# Designing a minibinder for a YbjN domain-containing protein

The target is a YbjN domain-containing protein from Mycobacteriaceae.

Target sequence: MKPAEVERFLEPTLTRAGLKLDEIQGDEIYGDRPAWAVYYRGHDSKLQVCWSARDGGIDFMLAPLDAPNEFGLLNRSKKWQFMLLLSAAHDDLTTPGLDADDNEVMSWLEALFKIHFEAARDALRSQAGTSDTP

Starting binder sequence: LTEAEEVARLKALIRSKIFQYLWLVMIIGTPDDIRKLKEIGFQIKKKVNSATTSAQLEAILKELGDKARPFFPGNKEFERIHNAN

The predicted pose of the binder on its target:
Amino acid sequence: MKPAEVERFLEPTLTRAGLKLDEIQGDEIYGDRPAWAVYYRGHDSKLQVCWSARDGGIDFMLAPLDAPNEFGLLNRSKKWQFMLLLSAAHDDLTTPGLDADDNEVMSWLEALFKIHFEAARDALRSQAGTSDTP
Amino acid sequence: LTEAEEVARLKALIRSKIFQYLWLVMIIGTPDDIRKLKEIGFQIKKKVNSATTSAQLEAILKELGDKARPFFPGNKEFERIHNAN
């Protein structure tokens, strides 16, 4: 999948959550392999939708507003954290297989975001109040 | 620490270790290693979210270490993360 296709599919849902498109980095390289990231800016946090050929998956990451836009695997600031690890929310979703079509993957990404984003944002905001969290 | 405080501490510790193992495997692992460890990490996180006692969380912490170790044979950074409290 291309970053513009993912951005187009997710835009209504991300906009409803208060996220505005900030930047698309469509030509990233990680370990001689292609990667891309799409960055969004919200009221109190940033969101990244990222992919790398190295791991083959699309991930959501969150960061504080002051974080630079850094590709998830290479974020030198270490301010970008995986949405699914921040979130205390529960889901019963099945991760798509490696042979899943693009529509199946995009529907799954939308479902993950809807379930986990607010919980992850709340967890990230709580971390800003302490110096000892990862 | 009270039981509630210990539960909260262990949940945070486990989530921190998952993130650090994922960071490490994304640097040194193969694409298959990364996919496998991501699935392990998310399944462990689901168990953490459902746990209510420190005993349950200690068992989950051990499971995480046991399942992550094969991805990092002889790796000093893995051992540092694993032994952290």
């Amino acid at each position: 999948m291309k970053p513009a296709e993912v951005e187009r599919f997710l835009e209504p849902t991300l906009t409803r959550a208060g996220l505005k498109l900030d930047e698309i980095q469509g030509d990233e390289i990680y370990g001689d392999r292609p990667a891309w990231a799409v960055y969004y800016r919200g009221h109190d946090s940033k969101l990244q939708v990222c992919w790398s050929a190295r791991d083959g998956g699309i991930d959501f990451m969150l960061a504080p507003l002051d974080a630079p836009n850094e590709f998830g695997l290479l974020n030198r600031s270490k301010k970008w954290q995986f949405m699914l690890l921040l979130s205390a929310a529960h889901d019963d979703l099945t991760t798509p297989g490696l042979d899943a079509d693009d529509n199946e993957v995009m529907s799954w990404l939308e479902a993950l975001f809807k379930i986990h984003f607010e919980a992850a944002r709340d967890a990230l905001r709580s971390q800003a109040g302490t110096s000892d969290t990862p | 620490l009270t039981e509630a405080e210990e539960v909260a501490r262990l949940k945070a510790l486990i989530r921190s270790k998952i993130f650090q193992y994922l960071w490490l495997v994304m640097i040194i692992g193969t694409p298959d290693d990364i996919r496998k460890l991501k699935e392990i990490g998310f399944q462990i996180k689901k168990k953490v979210n459902s746990a209510t006692t420190s005993a349950q969380l200690e068992a989950i912490l051990k499971e995480l270490g046991d399942k992550a170790r094969p991805f990092f044979p002889g790796n000093k950074e893995f051992e540092r993360i694993h032994n952290a409290n």

All structures and outcomes here are computed predictions, not laboratory measurements.

## Trial 1

Binder Met26, in helix 1, rests against target Leu73 and makes backbone hydrogen bonds to target Tyr30 and Arg54. Is binding enhanced by lysine in place of Met26?

No, predicted binding is diminished, and the starting design remains the current lead. The variant cannot be placed reliably, but a charge probably suits leucine's nonpolar surface poorly.

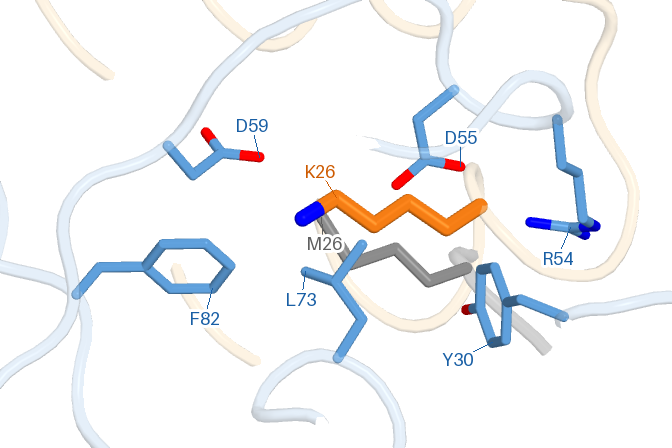
Lysine (orange) in place of Met26 (gray), with target Tyr30, Arg54 and Leu73 among the blue residues. Throughout, dashed lines are the polar contacts of just the one model drawn; the text follows the consensus of the predictions, so the two can differ.

## Trial 2

Binder Ile27, in helix 1, makes a backbone hydrogen bond to target Arg54. What happens to binding with leucine in its place?

It is predicted to stay put, so the current lead stands. The new pose is uncertain, though either of these similar residues could supply a backbone bond.

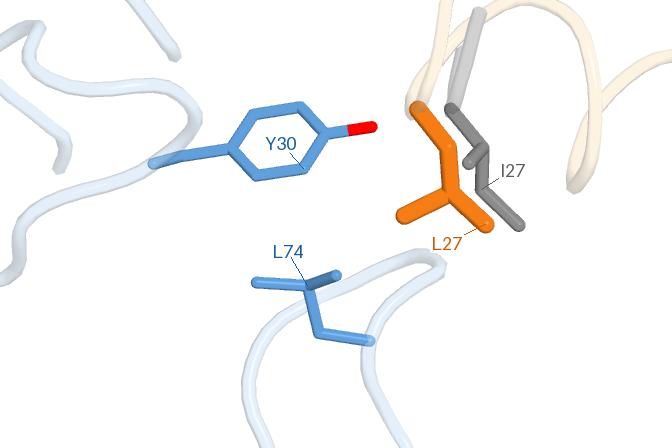
Leucine in place of Ile27, with target Tyr30 and Leu74.

## Trial 3

Binder Lys38, in helix 2, forms salt bridges with target Asp55 and Asp59. Does arginine in its place strengthen or weaken the complex?

It weakens the modelled complex, and lysine stays. No dependable pose emerges. Since the charge is preserved, arginine's broader tip may be a poorer fit between the aspartates.

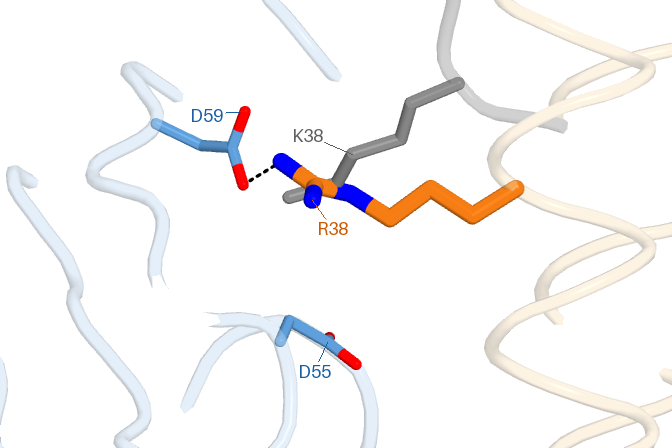
Arginine in place of Lys38, with target Asp55 and Asp59.

## Trial 4

Binder Ile34, in helix 2, lies against target Arg54 and Asp55. Is binding enhanced by arginine in place of Ile34?

No, it is predicted to diminish, so isoleucine stays. The new contacts are uncertain, but a positive charge could repel target Arg54 while sacrificing compact nonpolar packing.

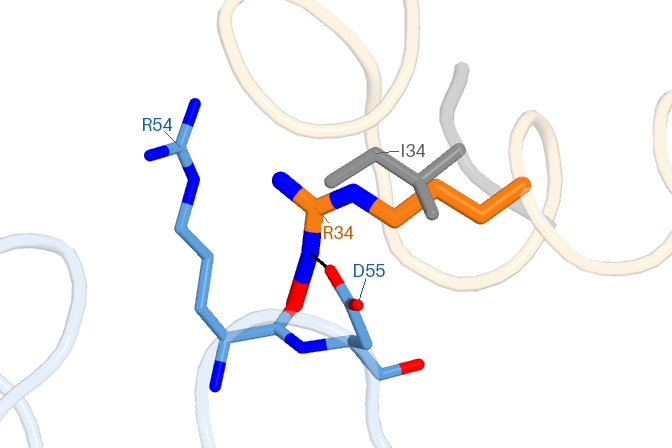
Arginine in place of Ile34, with target Arg54 and Asp55.

## Trial 5

Binder Leu22, in helix 1, presses against target Phe82. What happens to binding with aspartate in its place?

Predicted binding goes down, and the replacement is dropped. The pose is unreliable, but burying a carboxylate against an aromatic ring is probably costly.

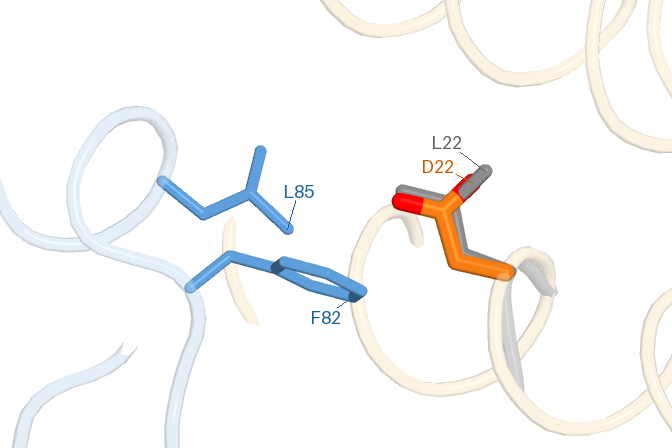
Aspartate in place of Leu22, laid onto the earlier design's pose, with target Phe82 and Leu85.

## Trial 6

Binder Lys38 pairs with target Asp55 and Asp59. Does asparagine in its place strengthen or weaken the complex?

It is predicted to weaken it, so lysine remains. The geometry is unresolved, but short, neutral asparagine cannot form salt bridges. Together with arginine's result, this suggests that both charge and shape matter.

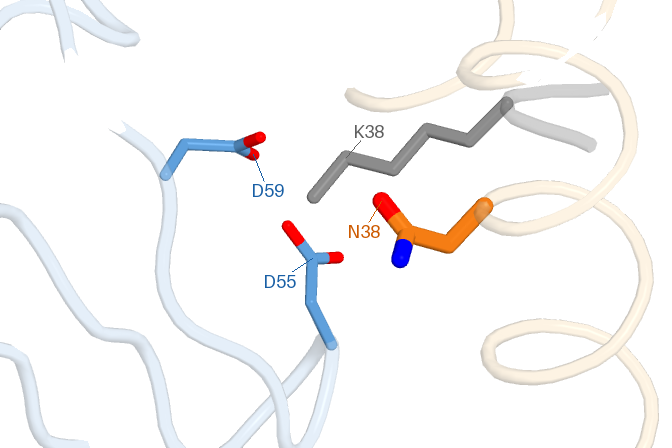
Asparagine in place of Lys38, with target Asp55 and Asp59.

## Trial 7

Binder Phe42, in helix 2, covers target Leu84 and Leu85. Is binding enhanced by asparagine in place of Phe42?

No, computed binding is diminished, and phenylalanine stays. No trustworthy pose results, but a small polar amide presumably covers these helical leucines poorly.

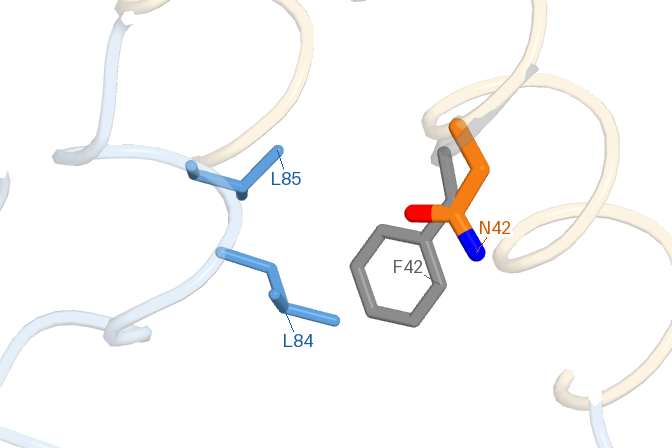
Asparagine in place of Phe42, with target Leu84 and Leu85.

## Trial 8

Binder Ile34 contacts target Arg54 and Asp55, both in a loop. What happens to binding with histidine in its place?

It is expected to go down, leaving the current lead unchanged. The new contacts are unclear; a flat, polar ring may fit less well than isoleucine's branched hydrocarbon.

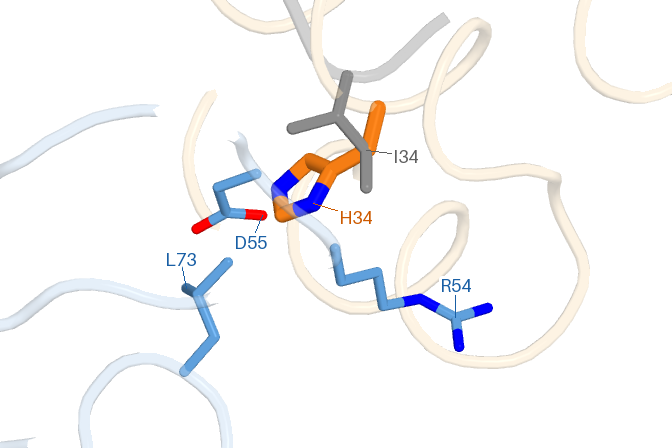
Histidine in place of Ile34, with target Arg54, Asp55 and Leu73.

## Trial 9

Binder Ile34 still sits against target Arg54 and Asp55. Does tryptophan in its place strengthen or weaken the complex?

It weakens the predicted complex and is set aside. This variant also lacks a reliable pose. Arginine, histidine and tryptophan all fare worse, suggesting a preference for a compact aliphatic side chain.

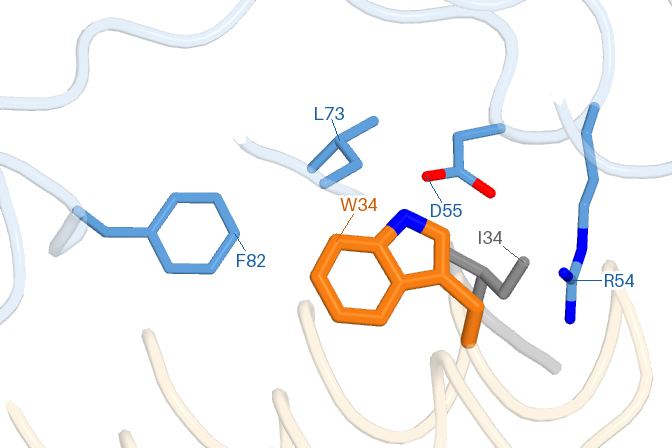
Tryptophan in place of Ile34, with target Arg54, Asp55, Leu73 and Phe82.

## Trial 10

Binder Trp23, in helix 1, leans on target Leu73 and Leu74. Is binding enhanced by glutamate in place of Trp23?

Yes, predicted binding is greatly enhanced, and this variant becomes the current lead. Glu23 forms a salt bridge with target Lys78, while binder Met26 loses its backbone bond to target Tyr30. The charge pair probably helps, and removing a bulky ring may also let the helix settle better.

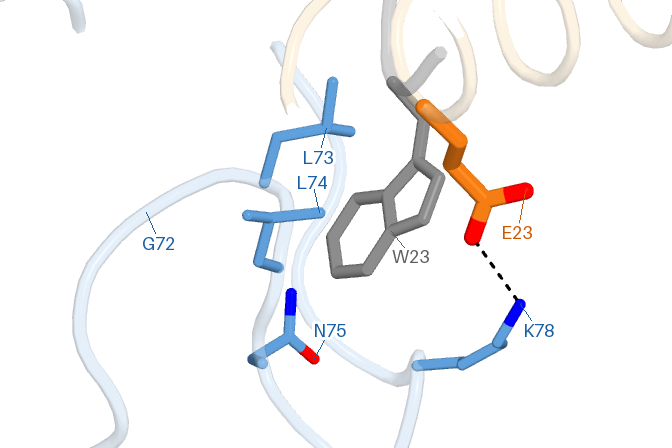
Glutamate in place of Trp23, with target Leu73, Leu74 and Lys78.

## Trial 11

In the current lead, binder Asn49 in helix 2 touches target Ala88 and hydrogen-bonds to the target backbone at Ser87 and Ala89. What happens to binding with valine in place of Asn49?

Predicted binding goes down sharply, so asparagine stays. Valine still touches Ala88, but its side chain cannot make hydrogen bonds. Losing that hold on the target loop likely explains the drop.

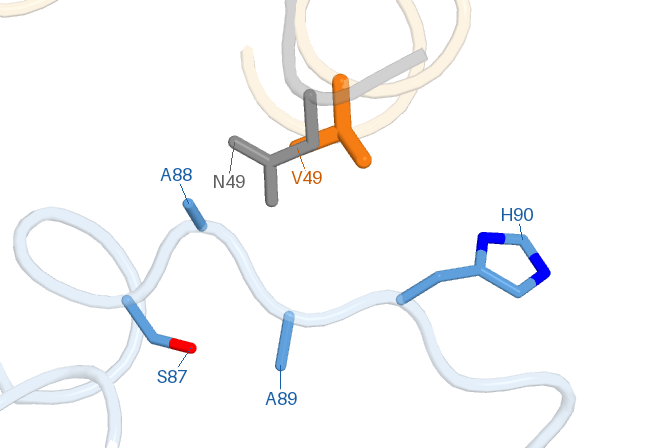
Valine in place of Asn49, with target Ser87, Ala88, Ala89 and His90.

## Trial 12

Binder Ser50, in helix 2, only grazes target His90. Does arginine in its place strengthen or weaken the complex?

It strengthens the modelled complex and joins Glu23 in the current lead. Arg50 lies against His90, although binder Gly29 loses a backbone hydrogen bond to target Arg54. The longer reach probably helps, and a positive charge may suit this acidic target loop.

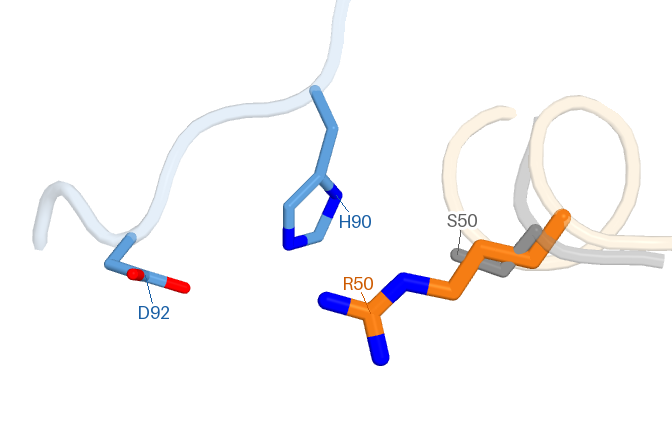
Arginine in place of Ser50, with target His90 and Asp92.

## Trial 13

Binder Ile18, in helix 1, nestles against target Leu85. Is binding enhanced by aspartate in place of Ile18?

No, predicted binding is greatly diminished, and isoleucine stays. The variant has no reliable placement. Aspartate probably removes hydrophobic packing and leaves an unpaired charge beside the leucine.

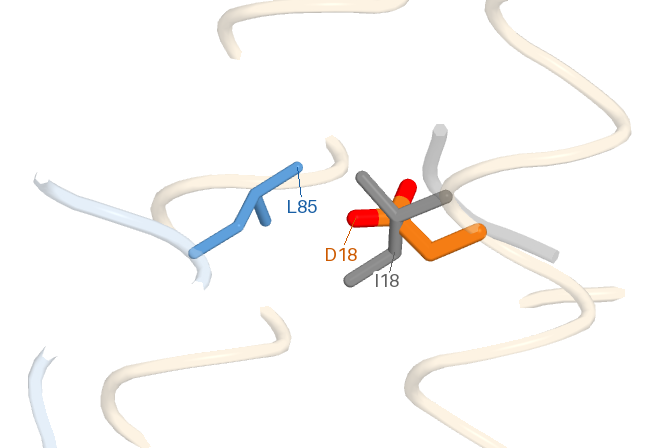
Aspartate in place of Ile18, with target Leu85.

## Trial 14

Binder Phe19, in helix 1, meets target Leu73 in the current lead. What happens to binding with valine in its place?

Predicted binding goes up, and Val19 is carried forward. It only brushes target Leu73 and Leu85, while binder Glu23 gains contact with target Leu74. The smaller side chain may give its neighbours room to fit more closely.

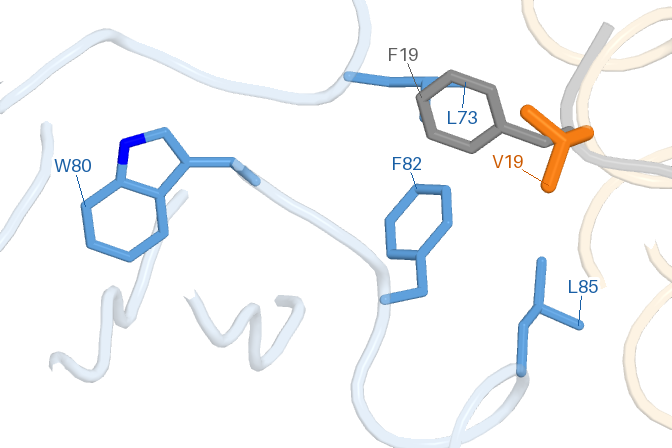
Valine in place of Phe19, with target Leu73, Trp80, Phe82 and Leu85.

## Trial 15

Binder Ala12, in helix 1, has no consistent contact with the target. Does proline in its place strengthen or weaken the complex?

It does neither in the prediction, so alanine stays. Proline makes no lasting contact either. It often disrupts helices, but any distortion here may be too remote to affect the interface.

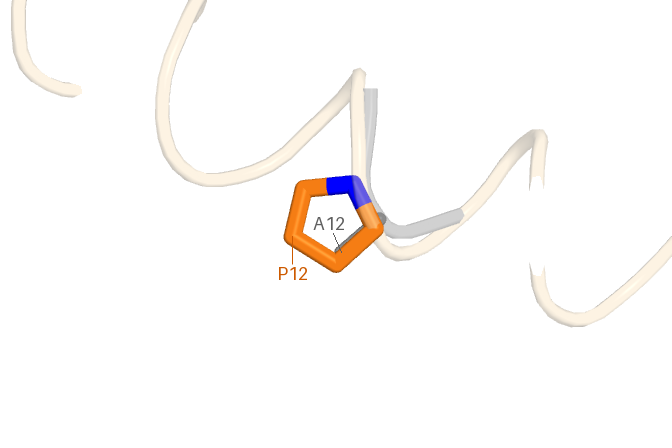
Proline in place of Ala12, with no target residue near enough to draw.

## Trial 16

Binder Glu39, in helix 2, makes glancing contact with target Thr95. Is binding enhanced by histidine in place of Glu39?

No, predicted binding is essentially unaltered, and glutamate stays. Histidine has no persistent target partner, suggesting that the original contact contributes little.

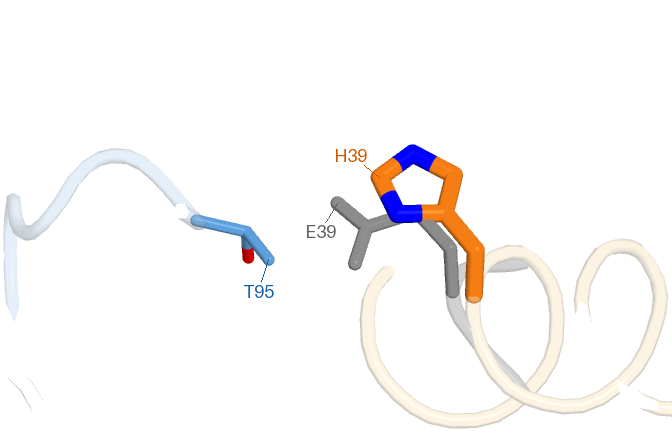
Histidine in place of Glu39, with target Thr95.

## Trial 17

In the current lead, binder Arg50 rests on target His90, hydrogen-bonds to the backbone of target Asp91 and forms a salt bridge with target Asp92. What happens to binding with lysine in place of Arg50?

It is expected to stay put, so arginine is retained. Lysine keeps only the His90 contact, while binder Gly29 regains its backbone bond to target Arg54. Reaching His90 may matter most, or the regained bond may offset the losses.

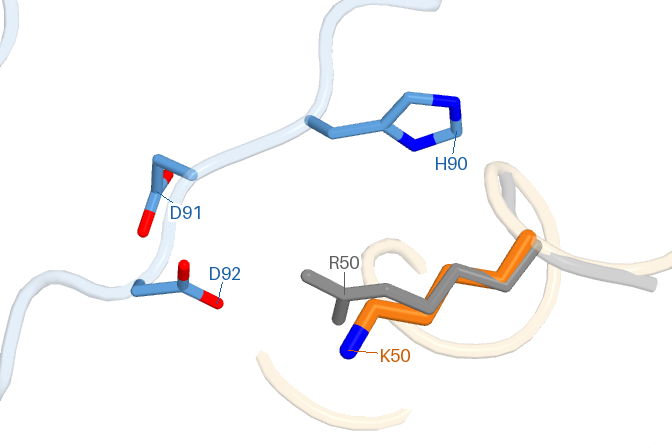
Lysine in place of Arg50, with target His90, Asp91 and Asp92.

## The final design

The best design has glutamate in place of Trp23, arginine in place of Ser50 and valine in place of Phe19. It is predicted to bind far better than the start, and its interface is modelled with confidence.

Final binder sequence: LTEAEEVARLKALIRSKIVQYLELVMIIGTPDDIRKLKEIGFQIKKKVNRATTSAQLEAILKELGDKARPFFPGNKEFERIHNAN

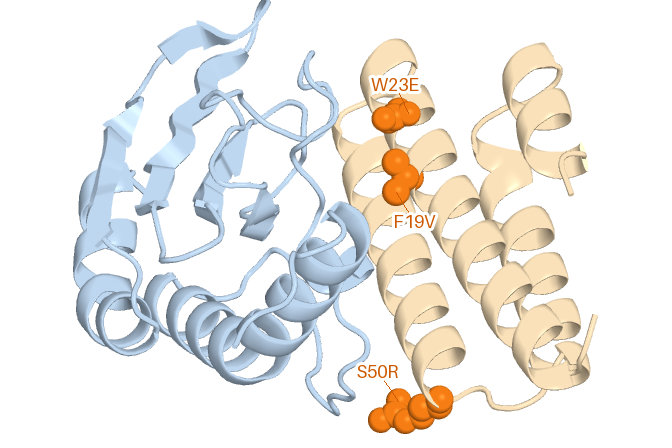
The final complex, with the target pale blue, the binder pale orange and the replaced side chains as orange spheres.

## What this target wants from a binder

The predictions favor a nonpolar centre, with binder Ile18, Leu22 and Phe42 covering the patch formed by target Phe82, Leu84 and Leu85, and binder Met26 against target Leu73 and Leu74. Compact aliphatic side chains are preferred at binder positions 19 and 34.

Around that centre, they favor matched polar partners: binder Glu23 for target Lys78, binder Lys38 for target Asp55 and Asp59, and binder Asn49 for the target backbone at Ser87 and Ala89. Binder position 50 suits a long, positive side chain, arginine or lysine, that reaches target His90. Binder Lys45 and Lys46 also engage this loop, though neither is varied here. The replacements at binder positions 12 and 39 make little predicted difference.

On the binder, the predictions argue against charged or polar residues in the nonpolar centre, the original aromatic rings at 19 and 23, rings or arginine at 34, arginine or asparagine at 38, and losing the side-chain hydrogen bonds at 49.